# Substitutions in a minibinder against an AB hydrolase-1 domain protein

The target is an AB hydrolase-1 domain-containing protein from the Terrabacteria group.

Target sequence: MIFGAGERWVILVHGEGQDLDAWRSLAHLLSDRELCALAFDLPGHGASDGEWTAELAVPAVMSAVDFAKSAGAQQIHLIGAKIGALAVLAVAAHDRYQPHSIVALSPTIDERVAVMSLVREARAPKLILVGSLDAAGLKSAEAVYRGAIGHCELTQFPVSSEGTDLLAGDWGPHAREKVLAHLTHEG

Starting binder: MRRRFLARIDGQRILIVITASEERADRLERHLLSQADSFDRRDGDGDEEELREFVELLARAAR

Here is the predicted structure of the unmutated complex.
Amino acid sequence: MIFGAGERWVILVHGEGQDLDAWRSLAHLLSDRELCALAFDLPGHGASDGEWTAELAVPAVMSAVDFAKSAGAQQIHLIGAKIGALAVLAVAAHDRYQPHSIVALSPTIDERVAVMSLVREARAPKLILVGSLDAAGLKSAEAVYRGAIGHCELTQFPVSSEGTDLLAGDWGPHAREKVLAHLTHEG
Amino acid sequence: MRRRFLARIDGQRILIVITASEERADRLERHLLSQADSFDRRDGDGDEEELREFVELLARAAR
């Protein structure tokens, strides 16, 4: 199936302590490829209302997906960083919320967000990026990769950067290329 | 054409960046008018730095 411009959406979910500005560079890049970018502030972050607790992450991502659908999205991809990466994986495990693809940047394991048995039920194609010098992130990324069903790729870069910082710096262009290839791959 | 929308919907701040036909972008804008508590729009082919300034300006005003 072929989609017109503005029908393929990418929802961008920041990690704890950040806000939607973390996605500024990627959002611009995505729009150059006619992918509509949607970023939002998690509850209690940036300019969003509420008090933050990690249990709010999954409902917040579900709400963003619901909005994108109501706004005309025909194909939805989910990208998350750190706690946001775990949230998108958990959301993707629900039948109503299955995305076309998932990108997880330095996923964090946190049972306040989702138990791993749920995370492992996400069937959509997955790309996991992590820094090989980020010991905790690598351990978590490997745990997600080991349990995954469906297509799953784990890609490491020789950096200690985490989350959206993987998309910047000397290895940033390689990381961005990997993300774009994953989002536009039809196989 | 590229359009940027910074909106507040049900207490959440959302940024949308879309490149599409004028008709498609207008349809998105109409949807935002029906759903958002408020929103601001920036048209044009501005670069990444212009987008950063847009997001920062509206974040300061929203606080």

Every structure and binding effect described here is a computational prediction, not a measurement.

Candidate 1. When you put Q12M and V55I into the binder, predicted affinity for the target rises. On the binder's second strand, Gln12 hydrogen-bonds to the target's Ser48, whereas Met12 lies against the target's Phe40, a plausible partner for a flexible, nonpolar side chain. On the second helix, Ile55 keeps the contact that Val55 makes with the target's Leu20. Either substitution could account for the gain, and both pass into the working design.

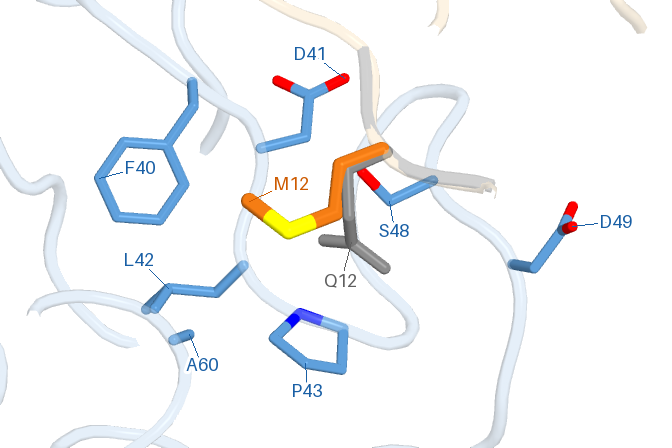
Q12M near the target's Phe40 and Ser48, with the old side chain gray, the new one orange and target residues blue. In every panel, a dashed line is a polar contact in that particular model; only those that persist from model to model count as bonds in the text.

Candidate 2. The binder is altered by R2S and G11R. Its modelled grip on the target is thereby loosened. Arg2, on the first strand, forms a salt bridge with the target's Asp32 and hydrogen bonds with its His28 and Ser31; the short Ser2 only grazes Ser31. In the loop between the strands, Arg11 keeps glycine's backbone hydrogen bond to the target's Asp49 and adds side-chain contact. The loss of Arg2's reach and charge is a likely cause, though the loop may also need glycine's flexibility. Neither substitution is kept.

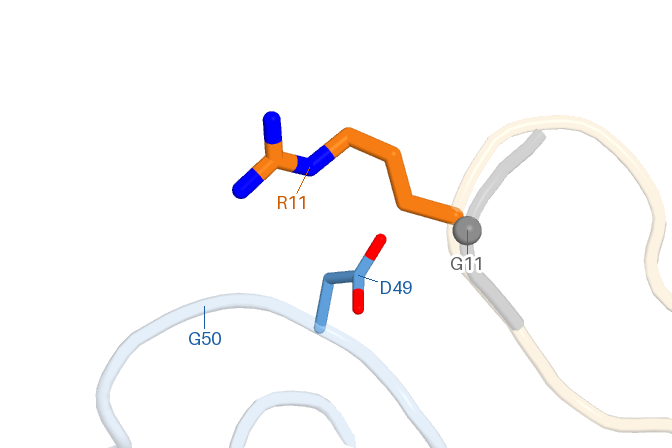
G11R beside the target's Asp49 and Gly50.

Candidate 3. I16V with L32H greatly weakens predicted binding to the target. In the working design, Ile16 on the second strand rests against the target's Trp9, Leu38 and Phe67, and Leu32 on the first helix also meets Phe67. The candidate cannot be placed reliably on the target, so its contacts are unknown. Shortening one side chain and making the other polar plausibly undermines this hydrophobic cluster. The working design stands.

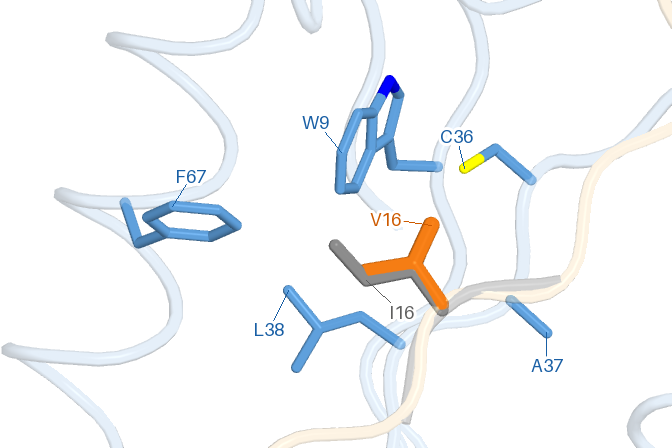
I16V among the target's Trp9, Leu38 and Phe67.

Candidate 4. In terms of binding the target, R8F with R13I presumably makes the binder far inferior to the working design. Arg8, on the first strand, has a salt bridge to the target's Asp49 and a hydrogen bond to the backbone of its Ala47; Phe8 hardly reaches either. On the second strand, Ile13 preserves Arg13's backbone bonds and nonpolar contacts but cannot form its salt bridges to the target's Asp19 and Asp41. Removing both positive charges probably suits this acidic patch poorly, and the pair is dropped.

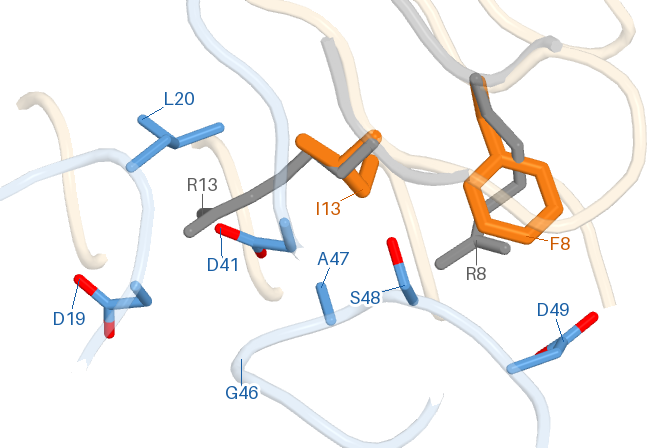
R13I and R8F near the target's Asp19, Asp41 and Asp49.

Candidate 5. When you put R4W and R52H into the binder, computed affinity for the target rises. Arg4, on the first strand, only brushes the target's His28, while Trp4 lays its ring against that residue and hydrogen-bonds to it. On the second helix, Arg52 sits close to the like charge of the target's Arg24. The largely neutral His52 keeps that contact and adds a hydrogen bond to the target's Asp21. Both changes look helpful, though their shares are unknown, and both join the working design.

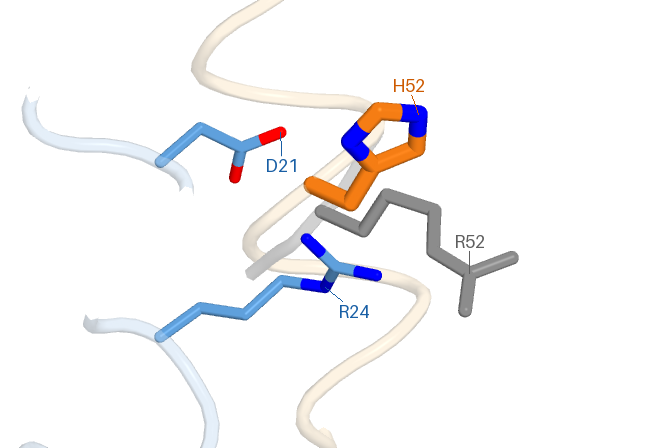
R52H beside the target's Asp21 and Arg24.

Candidate 6. The binder is altered by T19P and H52R. Its predicted grip is thereby loosened. Thr19, on the second strand, hydrogen-bonds to the backbone of the target's Ser31; Pro19 loses this bond and meets the target's Glu34, Leu35 and Cys36 instead. Arg52 gives up the bond to the target's Asp21 and again puts positive charge beside its Arg24. That repulsion, or proline's poor fit in a strand, could explain the decline. Thr19 and His52 stay.

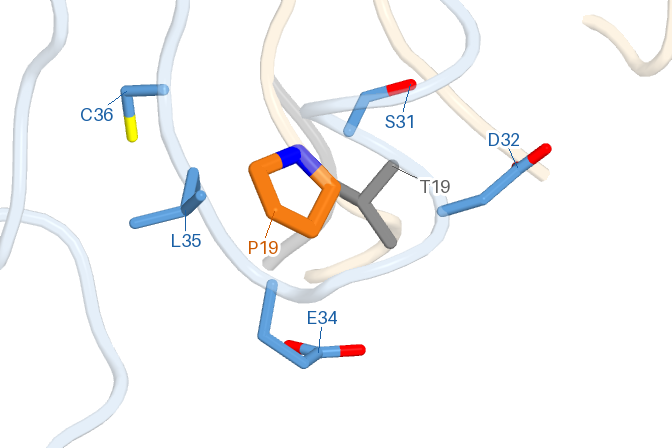
T19P near the target's Ser31, Glu34, Leu35 and Cys36.

Candidate 7. R8L with I9L leaves predicted binding about the same. On the first strand, Leu9 touches the target's Phe67 as Ile9 does. Leu8 loses the salt bridge to the target's Asp49 and the hydrogen bond to its Ala47. Arg8's bonds therefore seem dispensable, unless Leu9 compensates, which points toward Arg13 as the costlier loss in candidate 4. With no clear gain, the working design is unchanged.

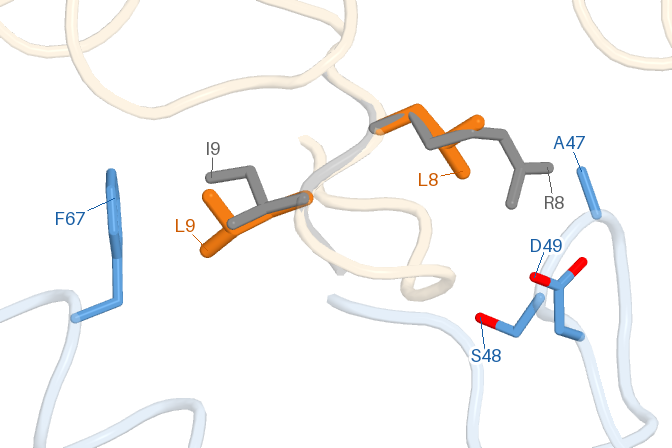
R8L and I9L near the target's Ala47, Asp49 and Phe67.

Candidate 8. For binding the target, G11E with V17W is expected to make the binder much inferior to the working design. Glu11 keeps the loop's backbone bond but brings an acid against the target's Asp49. On the second strand, Trp17 retains valine's contact with the target's Ala27 and its backbone bond to Ala37. Elsewhere, the binder's Trp4 loses the target's His28, and its Leu6 loses the target's Leu20. The bulky ring may be displacing the first strand. Both substitutions are discarded.

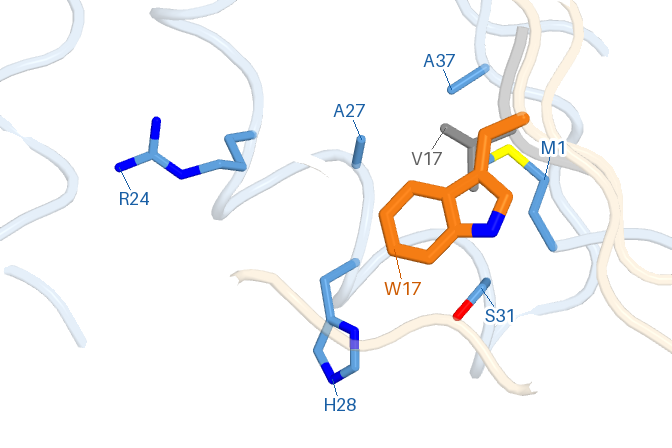
V17W near the target's Ala27, His28 and Ala37.

Candidate 9. When you put V17L and L32R into the binder, modelled affinity falls sharply. Leu17 keeps valine's contacts and extends to the target's His28, while the binder's Trp4 and Leu6 again lose their partners. Arg32 makes no lasting contact with the target, where Leu32 leans on its Phe67. Crowding at position 17 and a charge at a hydrophobic site are both plausible costs. Neither is carried forward.

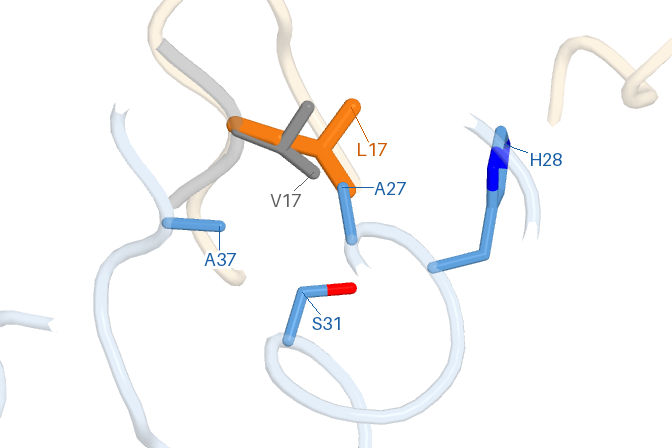
V17L near the target's Ala27 and His28.

Candidate 10. The binder is altered by R13Q and L28F. Its computed grip is thereby much loosened. Gln13 holds the backbone bonds but loses the salt bridges to the target's Asp19 and Asp41, along with the contact with its Leu20. On the first helix, Phe28 extends leucine's contact with the target's Trp9 to its Phe67 and Ala71. The binder's Trp4 and Leu6 also come away from the target. The wider aromatic contact apparently cannot offset these losses, and may itself crowd the site. The working design remains.

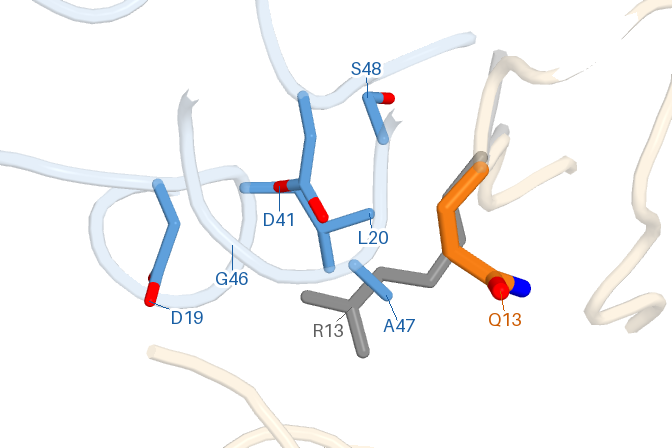
R13Q near the target's Asp19, Leu20 and Asp41.

Candidate 11. M12W with I55L greatly weakens modelled binding. Trp12 keeps methionine's contact with the target's Phe40 and adds its Ala60, while Leu55 meets the target's Leu20 and Asp21 just as Ile55 does. Elsewhere, the binder's His31 loses the target's Phe67, and its Leu6 loses Leu20. The rigid tryptophan might shift the binder, but the contacts do not readily explain so large a drop. Met12 and Ile55 stay.

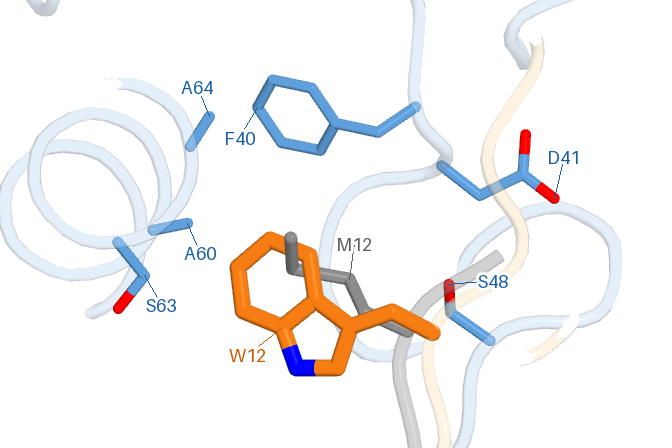
M12W near the target's Phe40 and Ala60.

Candidate 12. In terms of binding, V17W with L51Y presumably leaves the binder far inferior to the working design. Trp17 spreads from the target's Ala27 onto its Ala37 and Ala39. On the second helix, Tyr51 keeps leucine's contact with the target's Arg24 but not with its His28. The binder's Arg2 and Trp4 also lose interactions with His28, and its Leu6 leaves the target's Leu20. As in candidate 8, bulk at position 17 seems to unsettle the first strand. The pair is set aside.

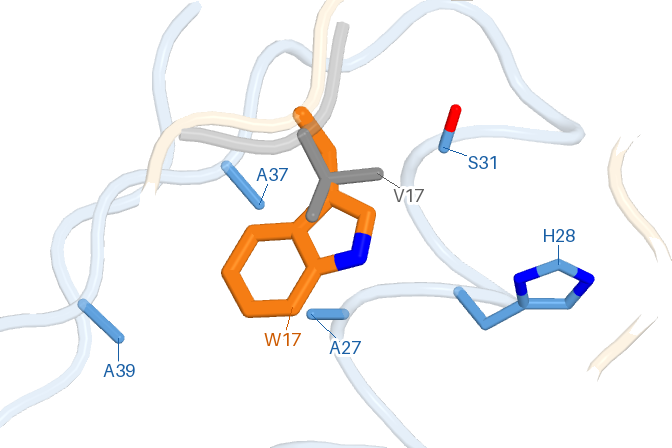
V17W near the target's Ala27, Ala37 and Ala39.

Candidate 13. When you put M12F and R13A into the binder, predicted affinity falls. Phe12 reaches beyond the target's Phe40 to its Pro43 and Ala60. Ala13 keeps the backbone bonds but loses the salt bridges to the target's Asp19 and Asp41 and the contact with its Leu20. The missing charge is a likely cost, although the decline is milder than in the candidates with Ile13 or Gln13. Neither substitution is adopted.

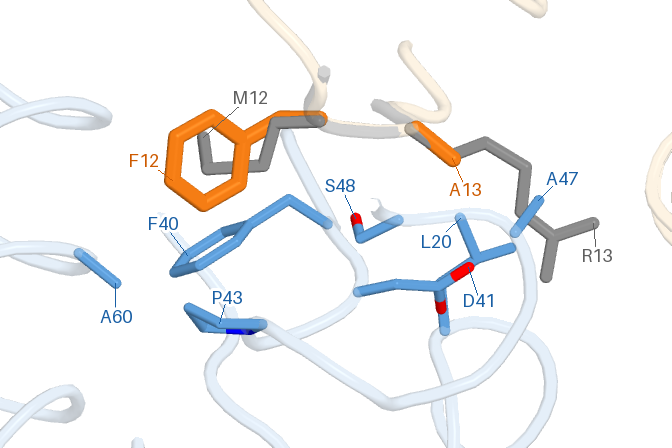
R13A and M12F near the target's Phe40, Asp41 and Pro43.

Candidate 14. The binder is altered by R8E and I55S. Its expected grip is thereby greatly loosened. Glu8 replaces the salt bridge to the target's Asp49 with a nearby like charge. Ser55 hydrogen-bonds to the target's Asp21 but gives up isoleucine's nonpolar contact with its Leu20, and the binder's Trp4 and Leu6 lose their contacts too. Since Leu8 is tolerated in candidate 7, repulsion or the uncovering of Leu20 probably matters more than the lost bridge. The working design holds.

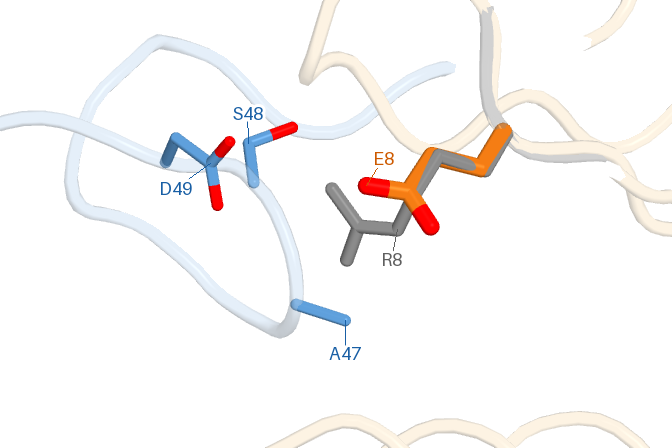
R8E near the target's Ala47 and Asp49.

Candidate 15. M12Q with E50D weakens predicted binding. Gln12 hydrogen-bonds to the target's Ser48 and the backbone of its Asp41 but leaves its Phe40, while the binder's Trp4 loses the target's His28. Position 50, on the second helix, has no consistent target contact with either acid. Together with candidate 1, this suggests that covering Phe40 is worth more than the polar bonds, although aspartate may also destabilize the helix. Both are left out.

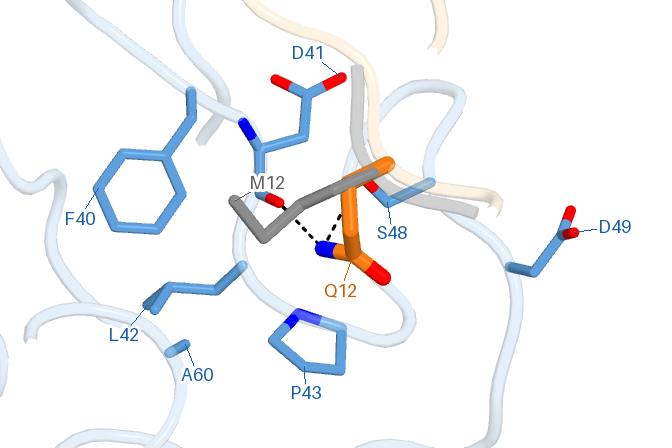
M12Q near the target's Phe40, Asp41 and Ser48.

Candidate 16. For binding the target, G11L with V17F is predicted to make the binder far inferior to the working design. No dependable bound arrangement emerges, so the fate of Gly11's backbone bond to the target's Asp49, and of Val17's contacts with its Ala27 and Ala37, is unknown. The result fits the earlier poor showing of larger residues at both positions. Gly11 and Val17 remain.

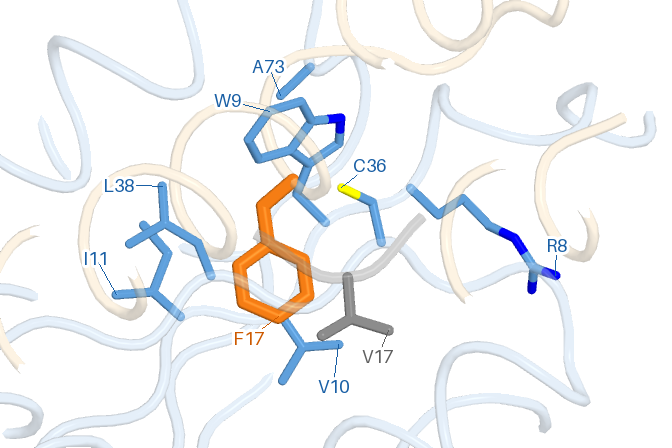
V17F laid onto the working design's pose, with the target's Trp9, Cys36 and Leu38 among the residues drawn.

Candidate 17. When you put L6M and R13W into the binder, computed affinity falls. Met6, on the first strand, touches the target's Leu20 as Leu6 does. Trp13 keeps the backbone bonds and adds a hydrogen bond to the backbone of the target's Ala47, but loses Leu20 and the salt bridges to the target's Asp19 and Asp41. The new bond appears a poor exchange for the charge pairing, and the working design is retained.

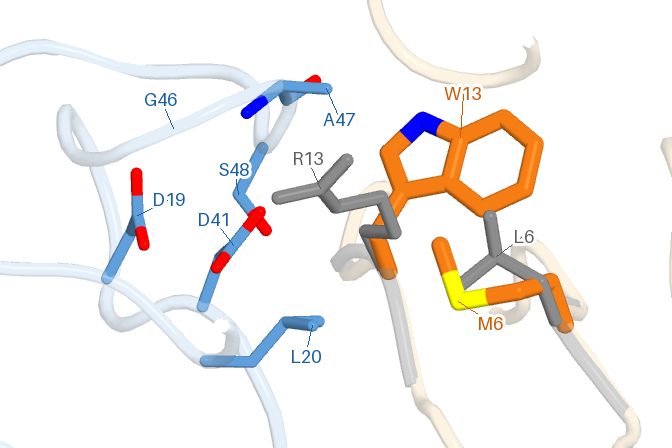
R13W and L6M near the target's Asp19, Leu20, Asp41 and Ala47.

The best design overall is candidate 5, which carries R4W, Q12M, R52H and V55I. It is predicted to bind far better than the starting binder, with a confidently modelled interface.

Final binder: MRRWFLARIDGMRILIVITASEERADRLERHLLSQADSFDRRDGDGDEEELHEFIELLARAAR

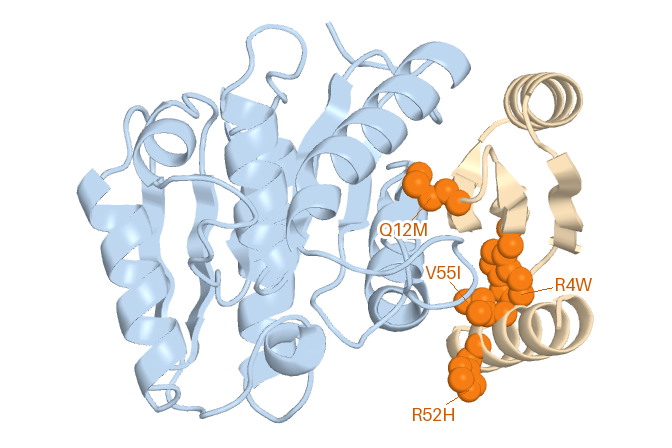
The whole final complex, with the target pale blue, the binder pale orange and side chains that differ from the start as orange spheres.

Because substitutions come in pairs, preferences at single positions are inferences. The predictions favor a binder whose second strand pairs, backbone to backbone, with the target's Ala37, Ala39 and Asp41. Along it, they favor arginine at 13 for the target's Asp19 and Asp41, flexible methionine at 12 for its Phe40, compact valine at 17 against its Ala27 and threonine at 19 for its Ser31, with glycine at 11 in the preceding loop. The target's Trp9 and Phe67 suit aliphatic partners such as the binder's Ile16, Leu28 and Leu32, and its Leu20 suits the binder's Leu6 and Ile55. Around the target's His28 and Asp32, the predictions favor tryptophan at 4 and arginine at 2, and beside its Asp21 and Arg24, a neutral hydrogen-bonding histidine at 52. Positions 8 and 9 together accept leucine.

The predictions disfavor larger residues at binder positions 11 and 17, aromatic rings at 12, removal of Arg13, and polar residues at 32 or 55. They also disfavor acids facing the target's Asp49 and positive charge facing its Arg24. Added contact from a bigger side chain repeatedly fails to improve predicted binding when existing interactions are lost alongside it.